The target was the type I restriction-modification specificity subunit S from Limosilactobacillus reuteri, possibly a single domain of it.

Target sequence: MSSHLNGNLSNITIITSGKRPKKKFDNKSSVAKYPIVGASKIMGYTDRYLYNESILTTGRVGTHGVIQRFRKPVWVSDNSFVFKTEHEDYLFEILNNWIKYSALNRGSTQPLITQTDLKNIDIYVPTKEEFYHFESVVTPLTDQQFSLISENDNLKKAKAALLSKLF

Starting nanobody binder, numbered sequentially rather than by an antibody scheme: QVQLVESGGGSVQAGGSLRLSCAASGVTISTSAMGWFRQAPGKQREFVAAIGRGGRYLYYADSVKGRFTITRDNAKNTMYLQMDSLKPEDTAVYYCNAIVVLAPGGAAEYWGQGTQVTVSS

Predicted starting complex, target first:
């Protein structure tokens, strides 16, 4: 429905920048267990994490508007923002569907968005009841999506292993 | 079938306390979102408090925060609303609510019959 803008992005989320990793490896291994999150994709692996909690990320420098979700330990690079919120499913919809990232870009040669510009984006901030209804429906679906993705990955690995034995 | 049955309502003087119960059947409360709403005469039903699936997220209307506490007992399949420092403005019929996600991709909302809370000055 039509909603008036009654707040800004910082009302529903903490926004921080990632940090440059001290070590970066191309592949996951016993000494490089944790993904390094870049602006739009995983950019390598490292030996420690910055976050071991549910977070969203998007690019600060370079590619903008790709919203990534992580629920396992990761390192987030300094070219990305990290969003921590009690309303992750709502924030995900806002970040994916309501923000014109091109209007926020301050870089001409290298795309760049500032933390201040993100924090000040006008949004509709739901009431407690609206959050209750929205999240009660959406959060179980999001949880199921993560579970199904993990199950599909495991099934793909099992199928590939079985086929390699047969052929 | 899902049924929600409220109890624990009654009359109390301002400053007093009451504890409401919502006994659920046909649904497991630990995997459901559950809440309390209230409706005073001549007013629209308003949100009071809720507890999200798994019990991690609690929601309170500003008018009751700090005075009301929502909890649940998974073994008894019952949600509670502890109401302290009651005010005449809390006088209403209180309703239990549950939101149950039905696979695949559907959700159903259930309501109890309500229990009267009257706070006299």

All structures and binding outcomes described here were computed, and none was measured.

The first design changed the binder's Ala33 to Trp in CDR1 and Val101 to Ser in CDR3. Ala33 had packed against target Tyr132 and Ser136, and Val101 against target Pro140. The model predicted a weaker interface, so the starting sequence remained the baseline. Trp33 reached additionally to target Glu135 and Thr139, but Ser101 only grazed Pro140. Crowding by the indole or loss of valine's nonpolar contact could have been responsible.

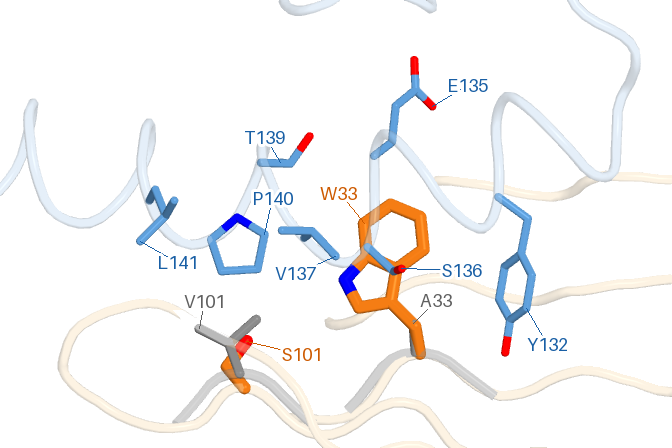
Ala33 to Trp and Val101 to Ser near target Tyr132, Ser136 and Pro140, with old side chains gray, new ones orange and target residues blue. Here and below, any dashes link polar atoms that lie close in one sampled model; only those that persist from model to model count as bonds in the text.

The next design changed Ala33 to Ser alone, again beside target Tyr132 and Ser136. It was predicted to bind better and became the baseline. Ser33 kept both contacts and added a hydrogen bond to Ser136, suggesting that a small hydroxyl could satisfy this polar neighbor without disturbing the packing.

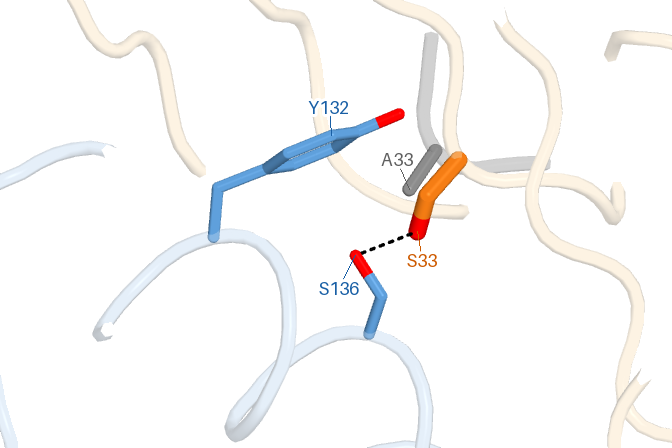
Ala33 to Ser with target Tyr132 and Ser136.

Arg53 to Tyr in CDR2 was paired with Leu102 to Tyr in CDR3. Arg53 had packed on target Pro140 and formed a salt bridge with Asp143, while Leu102 had no steady contact. The computed effect on binding was favorable, and both replacements were carried forward. Tyr53 lay against target Thr139, Pro140 and Asp143, and binder Pro104 gained contact with target Leu141. Broader ring packing may have outweighed the lost salt bridge, although Tyr102, still without steady contact, could have helped by shaping its loop.

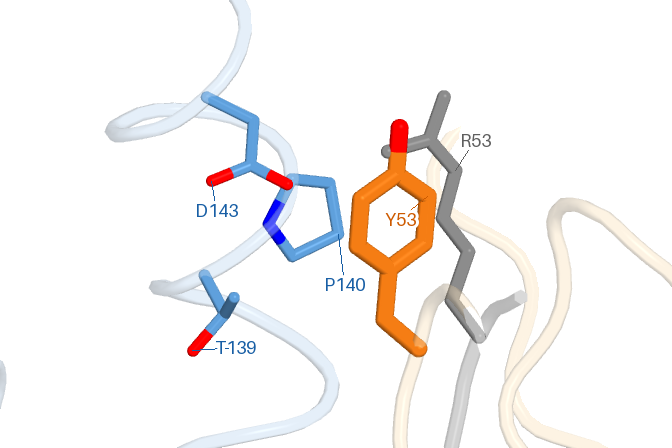
Arg53 to Tyr with target Thr139, Pro140 and Asp143.

Gly35 to Arg altered a CDR1 residue whose backbone hydrogen-bonded to target Tyr132. This design was predicted to be a far poorer binder than the baseline and was dropped. No reliable binding pose emerged, probably because a long, charged side chain could not fit where the tyrosine approached the backbone.

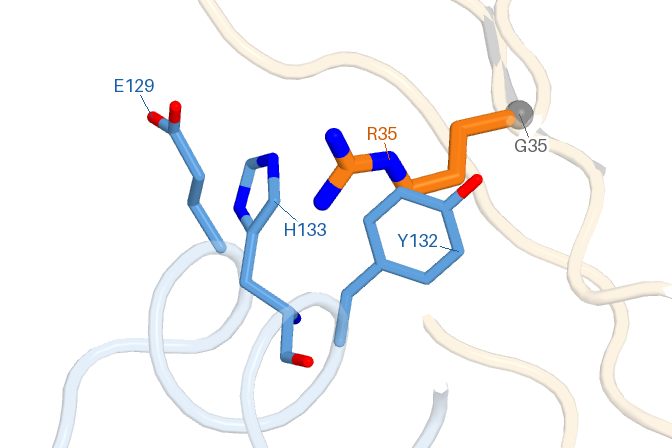
Gly35 to Arg, overlaid on the earlier pose, with target Glu129, Tyr132 and His133.

Gly52 to Leu in CDR2 and Ala103 to Pro in CDR3 replaced two residues without steady target contacts. The modelled interface was about as strong as before, and the baseline stood. Leu52 packed on target Tyr132 and Glu135, Pro103 met target Gln144, and binder Tyr59 reached target His87. These gains may have been offset as Tyr53 lost target Thr139, Pro104 lost target Leu141, and binder Lys65 approached the like-charged target Lys128.

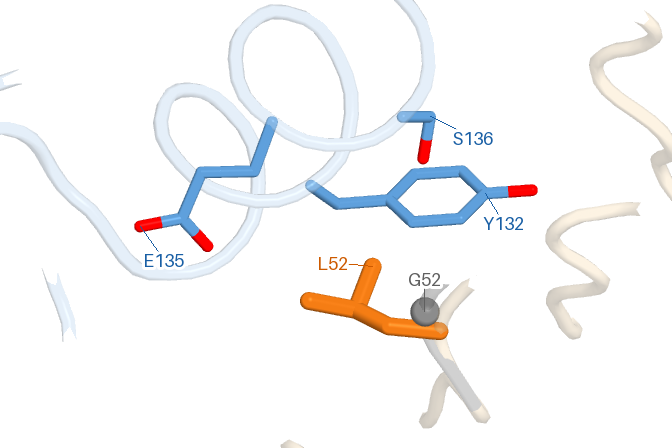
Gly52 to Leu with target Tyr132, Glu135 and Ser136.

Another design combined Tyr57 to Trp in CDR2 with Ile99 to Thr in CDR3. Tyr57 had rested on target Glu86, and Ile99 on target Tyr132, His133 and Ser136. Predicted binding worsened, and neither replacement was kept. Trp57 hydrogen-bonded to target Glu135, but Thr99 retained only the Ser136 contact, and binder Glu109 lost its hydrogen bond to His133. The smaller, more polar threonine plausibly covered the two target rings less well, though its effect was not isolated.

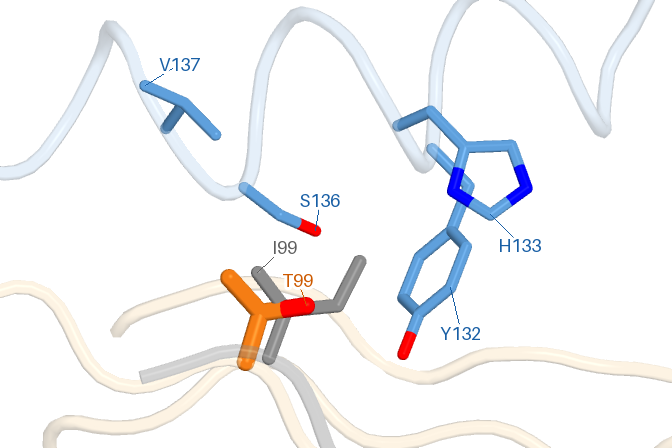
Ile99 to Thr with target Tyr132, His133 and Ser136.

Asn97 to Leu and Val101 to Leu both lay in CDR3. Asn97 had hydrogen-bonded to target Tyr132, and Val101 had packed on target Val137 and Pro140. The computed effect was strongly unfavorable, and the pair was discarded. Leu101 additionally reached target Leu141, but Leu97 could not form the hydrogen bond and scarcely met Tyr132. Binder Phe37 also lost contact with that tyrosine, and binder Tyr60 lost a backbone hydrogen bond to target Lys128. Removing a polar partner of Tyr132 may have unsettled the surrounding interface.

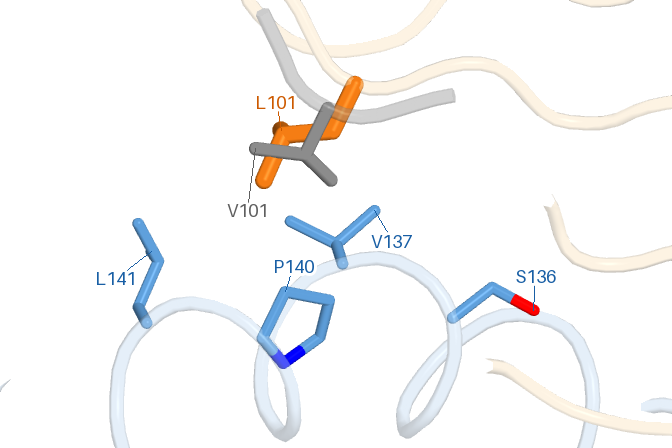
Val101 to Leu with target Val137, Pro140 and Leu141.

Arg56 to Lys and Tyr57 to Asn changed neighboring CDR2 residues. Arg56 had formed a salt bridge with target Asp143 while lying near the like-charged Arg71, and Tyr57 had packed on target Glu86. This design was a likely better binder and became the baseline. Lys56 made no steady contact, whereas Asn57 hydrogen-bonded to target Glu135 and the backbone of Glu86. A compact amide matched to these polar groups, reduced charge repulsion, or both could explain the gain.

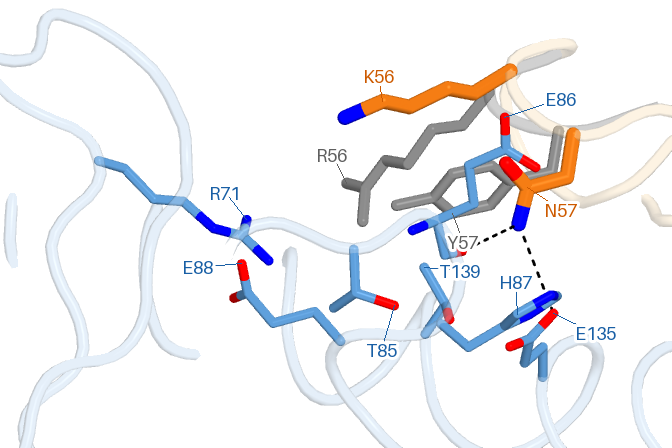
Arg56 to Lys and Tyr57 to Asn with target Arg71, Glu86 and Glu135.

Ile99 to Trp was combined with Glu109 to Pro in CDR3. Ile99 had covered target Tyr132, His133 and Ser136, and Glu109 had hydrogen-bonded to His133. The model predicted a much weaker interface, leaving the baseline unchanged. The binder could not be placed with confidence. Tryptophan may have overfilled the site, while proline removed a hydrogen-bonding group and may have distorted the loop.

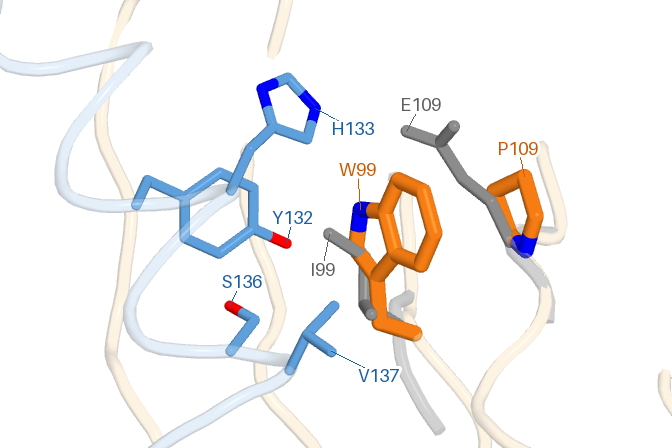
Ile99 to Trp and Glu109 to Pro, overlaid on the earlier pose, with target Tyr132, His133 and Ser136.

Ser33 to Tyr and Ile99 to Arg replaced two residues that both packed on target Tyr132 and Ser136, with Ser33 also supplying a hydrogen bond. The design was expected to bind far worse and was set aside. It yielded no dependable pose, consistent with two large side chains competing for limited space against the target helix.

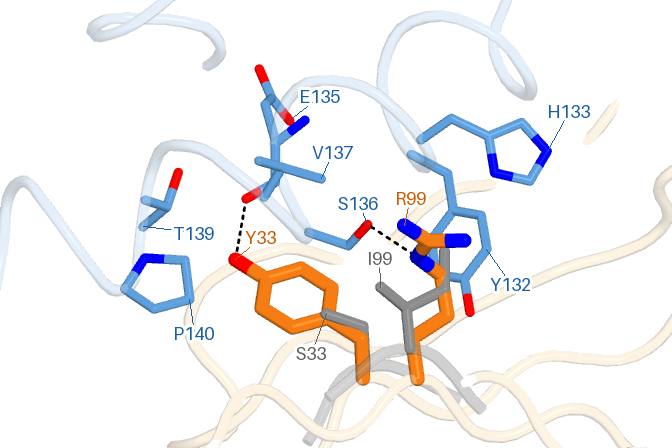
Ser33 to Tyr and Ile99 to Arg with target Tyr132, His133 and Ser136.

Gly35 to Asn was paired with Tyr59 to Phe in CDR2. Gly35 had made its backbone hydrogen bond to target Tyr132, while Tyr59 had packed on target Phe131 and Tyr132 and hydrogen-bonded to Glu135. The predicted effect was strongly unfavorable, and neither was retained. The pose became uncertain. Added bulk at position 35 might have sufficed, so the cost of removing the Tyr59 hydroxyl remained unknown.

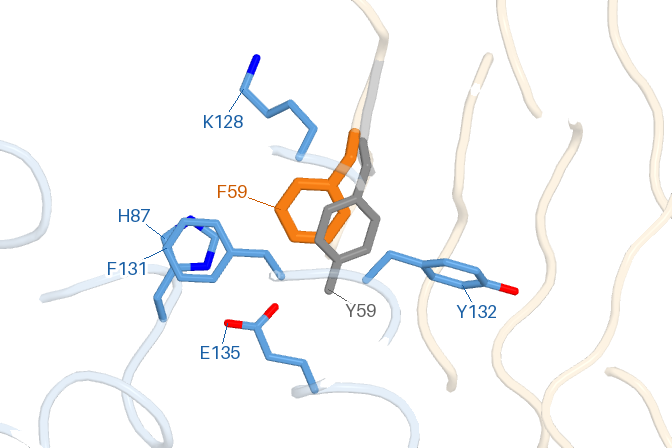
Tyr59 to Phe, overlaid on the earlier pose, with target Phe131, Tyr132 and Glu135.

Tyr59 to Trp was tested alone, replacing the ring that contacted target Phe131, Tyr132 and Glu135. The design was likely a poorer binder than the baseline and was not adopted. Trp59 packed on all three and on target Lys128, but lost the hydrogen bond to Glu135. Wider packing apparently did not compensate for a well-placed hydroxyl.

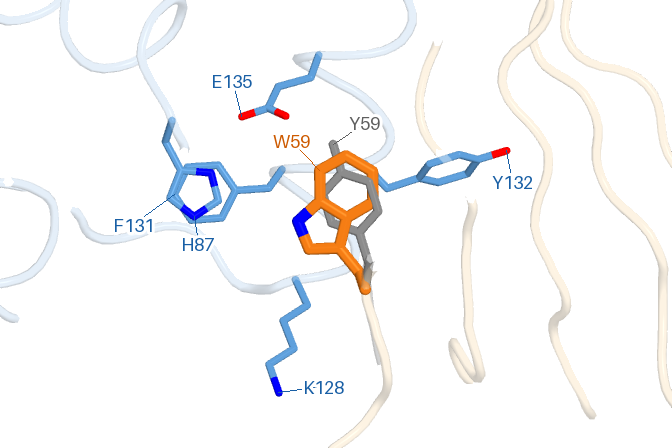
Tyr59 to Trp with target Lys128, Phe131, Tyr132 and Glu135.

Gly35 to Val and Tyr53 to His altered the backbone partner of target Tyr132 and the ring lying on target Thr139, Pro140 and Asp143. The modelled interface weakened greatly, and the baseline was kept. As with the other Gly35 replacements, no credible pose was obtained. This again suggested a lack of room there and left the effect of His53 unresolved.

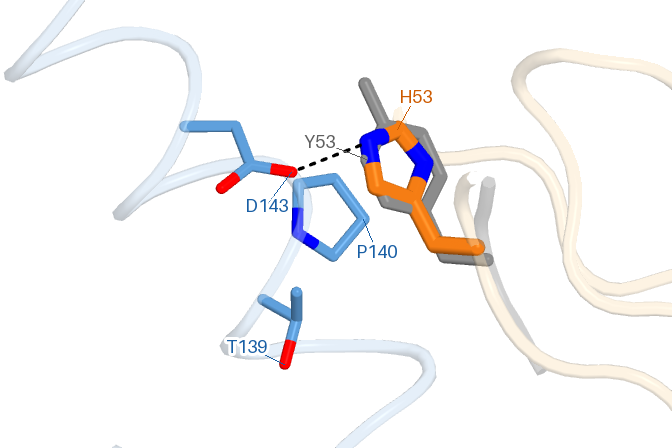
Tyr53 to His with target Thr139, Pro140 and Asp143.

Ala103 to Pro was then made alone, where the alanine now only brushed target Leu141. Predicted binding was essentially unchanged, and alanine was retained. Pro103 lightly touched target Gln144 while binder Pro104 lost Leu141, suggesting that these peripheral contacts mattered little.

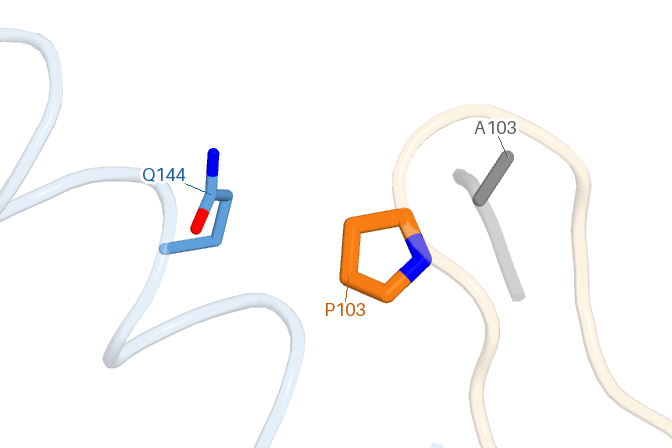
Ala103 to Pro with target Gln144.

Thr31 to Asn changed a CDR1 residue with no steady target contact. The computed effect was neutral, and the baseline stood. Asn31 also stayed clear of the target, which probably explained the tolerance.

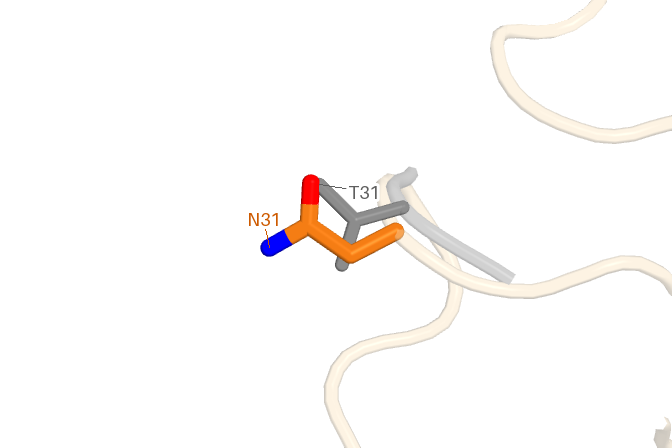
Thr31 to Asn, with no target residue close enough to be drawn.

Tyr53 to Ile was combined with Ile99 to Val. Tyr53 had spanned target Thr139, Pro140 and Asp143, and Ile99 target Tyr132, His133 and Ser136. The design was predicted to bind less well than the baseline and was dropped. Ile53 kept only Pro140, Val99 lost His133, and binder Asn57 lost both hydrogen bonds. The two smaller side chains probably left the helix less well covered.

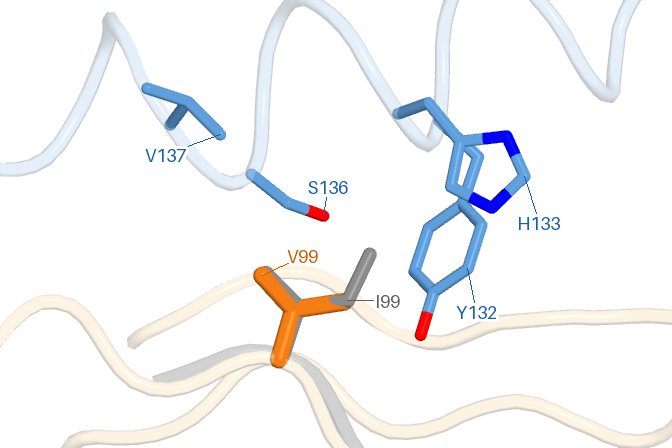
Ile99 to Val with target Tyr132, His133 and Ser136.

Tyr53 to Ile was also paired with Asn57 to Asp. Tyr53 had packed around target Pro140, and Asn57 had hydrogen-bonded to target Glu135 and the Glu86 backbone. The model predicted a far weaker interface, and the pair was rejected. No well-defined pose resulted. Aspartate lacks the amide's hydrogen-bond donor and would place negative charge near two glutamates, which may have compounded reduced packing at position 53.

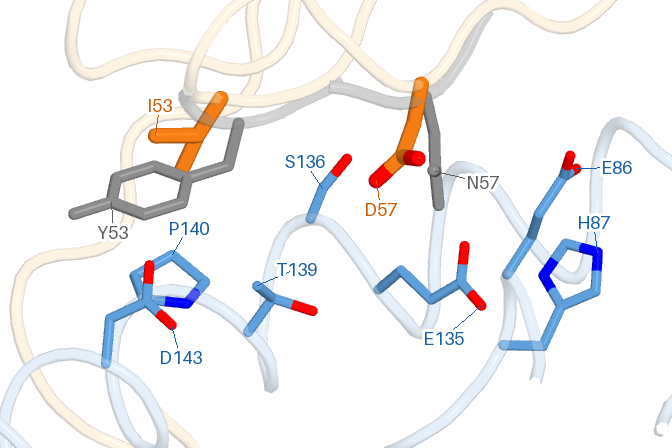
Tyr53 to Ile and Asn57 to Asp, overlaid on the earlier pose, with target Glu86, Glu135 and Pro140.

The best design overall carried Ala33 to Ser, Arg53 to Tyr, Arg56 to Lys, Tyr57 to Asn and Leu102 to Tyr. It was predicted to bind far better than the starting nanobody, with moderate confidence in the modelled interface.

Final sequence: QVQLVESGGGSVQAGGSLRLSCAASGVTISTSSMGWFRQAPGKQREFVAAIGYGGKNLYYADSVKGRFTITRDNAKNTMYLQMDSLKPEDTAVYYCNAIVVYAPGGAAEYWGQGTQVTVSS

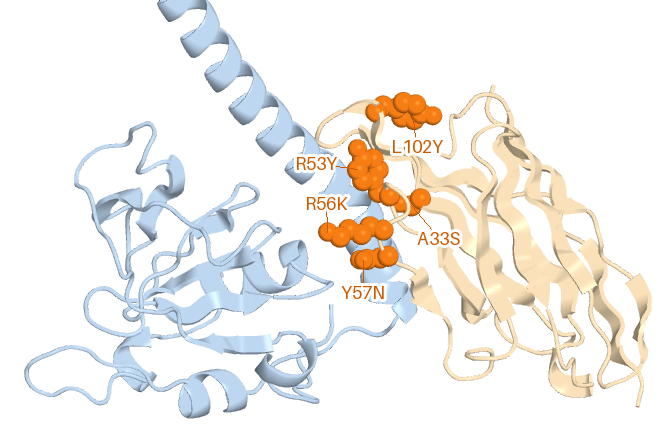
The final complex, with the target pale blue, the binder pale orange and side chains that differ from the start as orange spheres.

The predictions favored a binder fitted closely to the target's helical surface from Lys128 to Asp143, centered on Tyr132. Binder Phe37, Phe47, Ala50, Tyr59 and Ile99 packed around this tyrosine, while Asn97 and the Gly35 backbone hydrogen-bonded to it. The preferred binder side chains were a small hydroxyl at 33 for target Ser136, tyrosine at 59 and a neutral amide at 57 for target Glu135, a medium-sized branched hydrocarbon at 99, and a broad ring at 53 with a nonpolar residue at 101 around target Pro140. Binder Asp62 and Glu109 supplied polar partners for target Lys128 and His133.

The predictions argued against any side chain at binder position 35, large residues at 33, larger or smaller substitutes for Ile99, negative charge at 57, and loss of the hydrogen bonds at 59 and 97. Most of these preferences were inferred from paired replacements, and only those at 33, 35 and 59 had support from single ones. Positions 31 and 103 tolerated the replacements tried, and additional contacts alone did not ensure better predicted binding.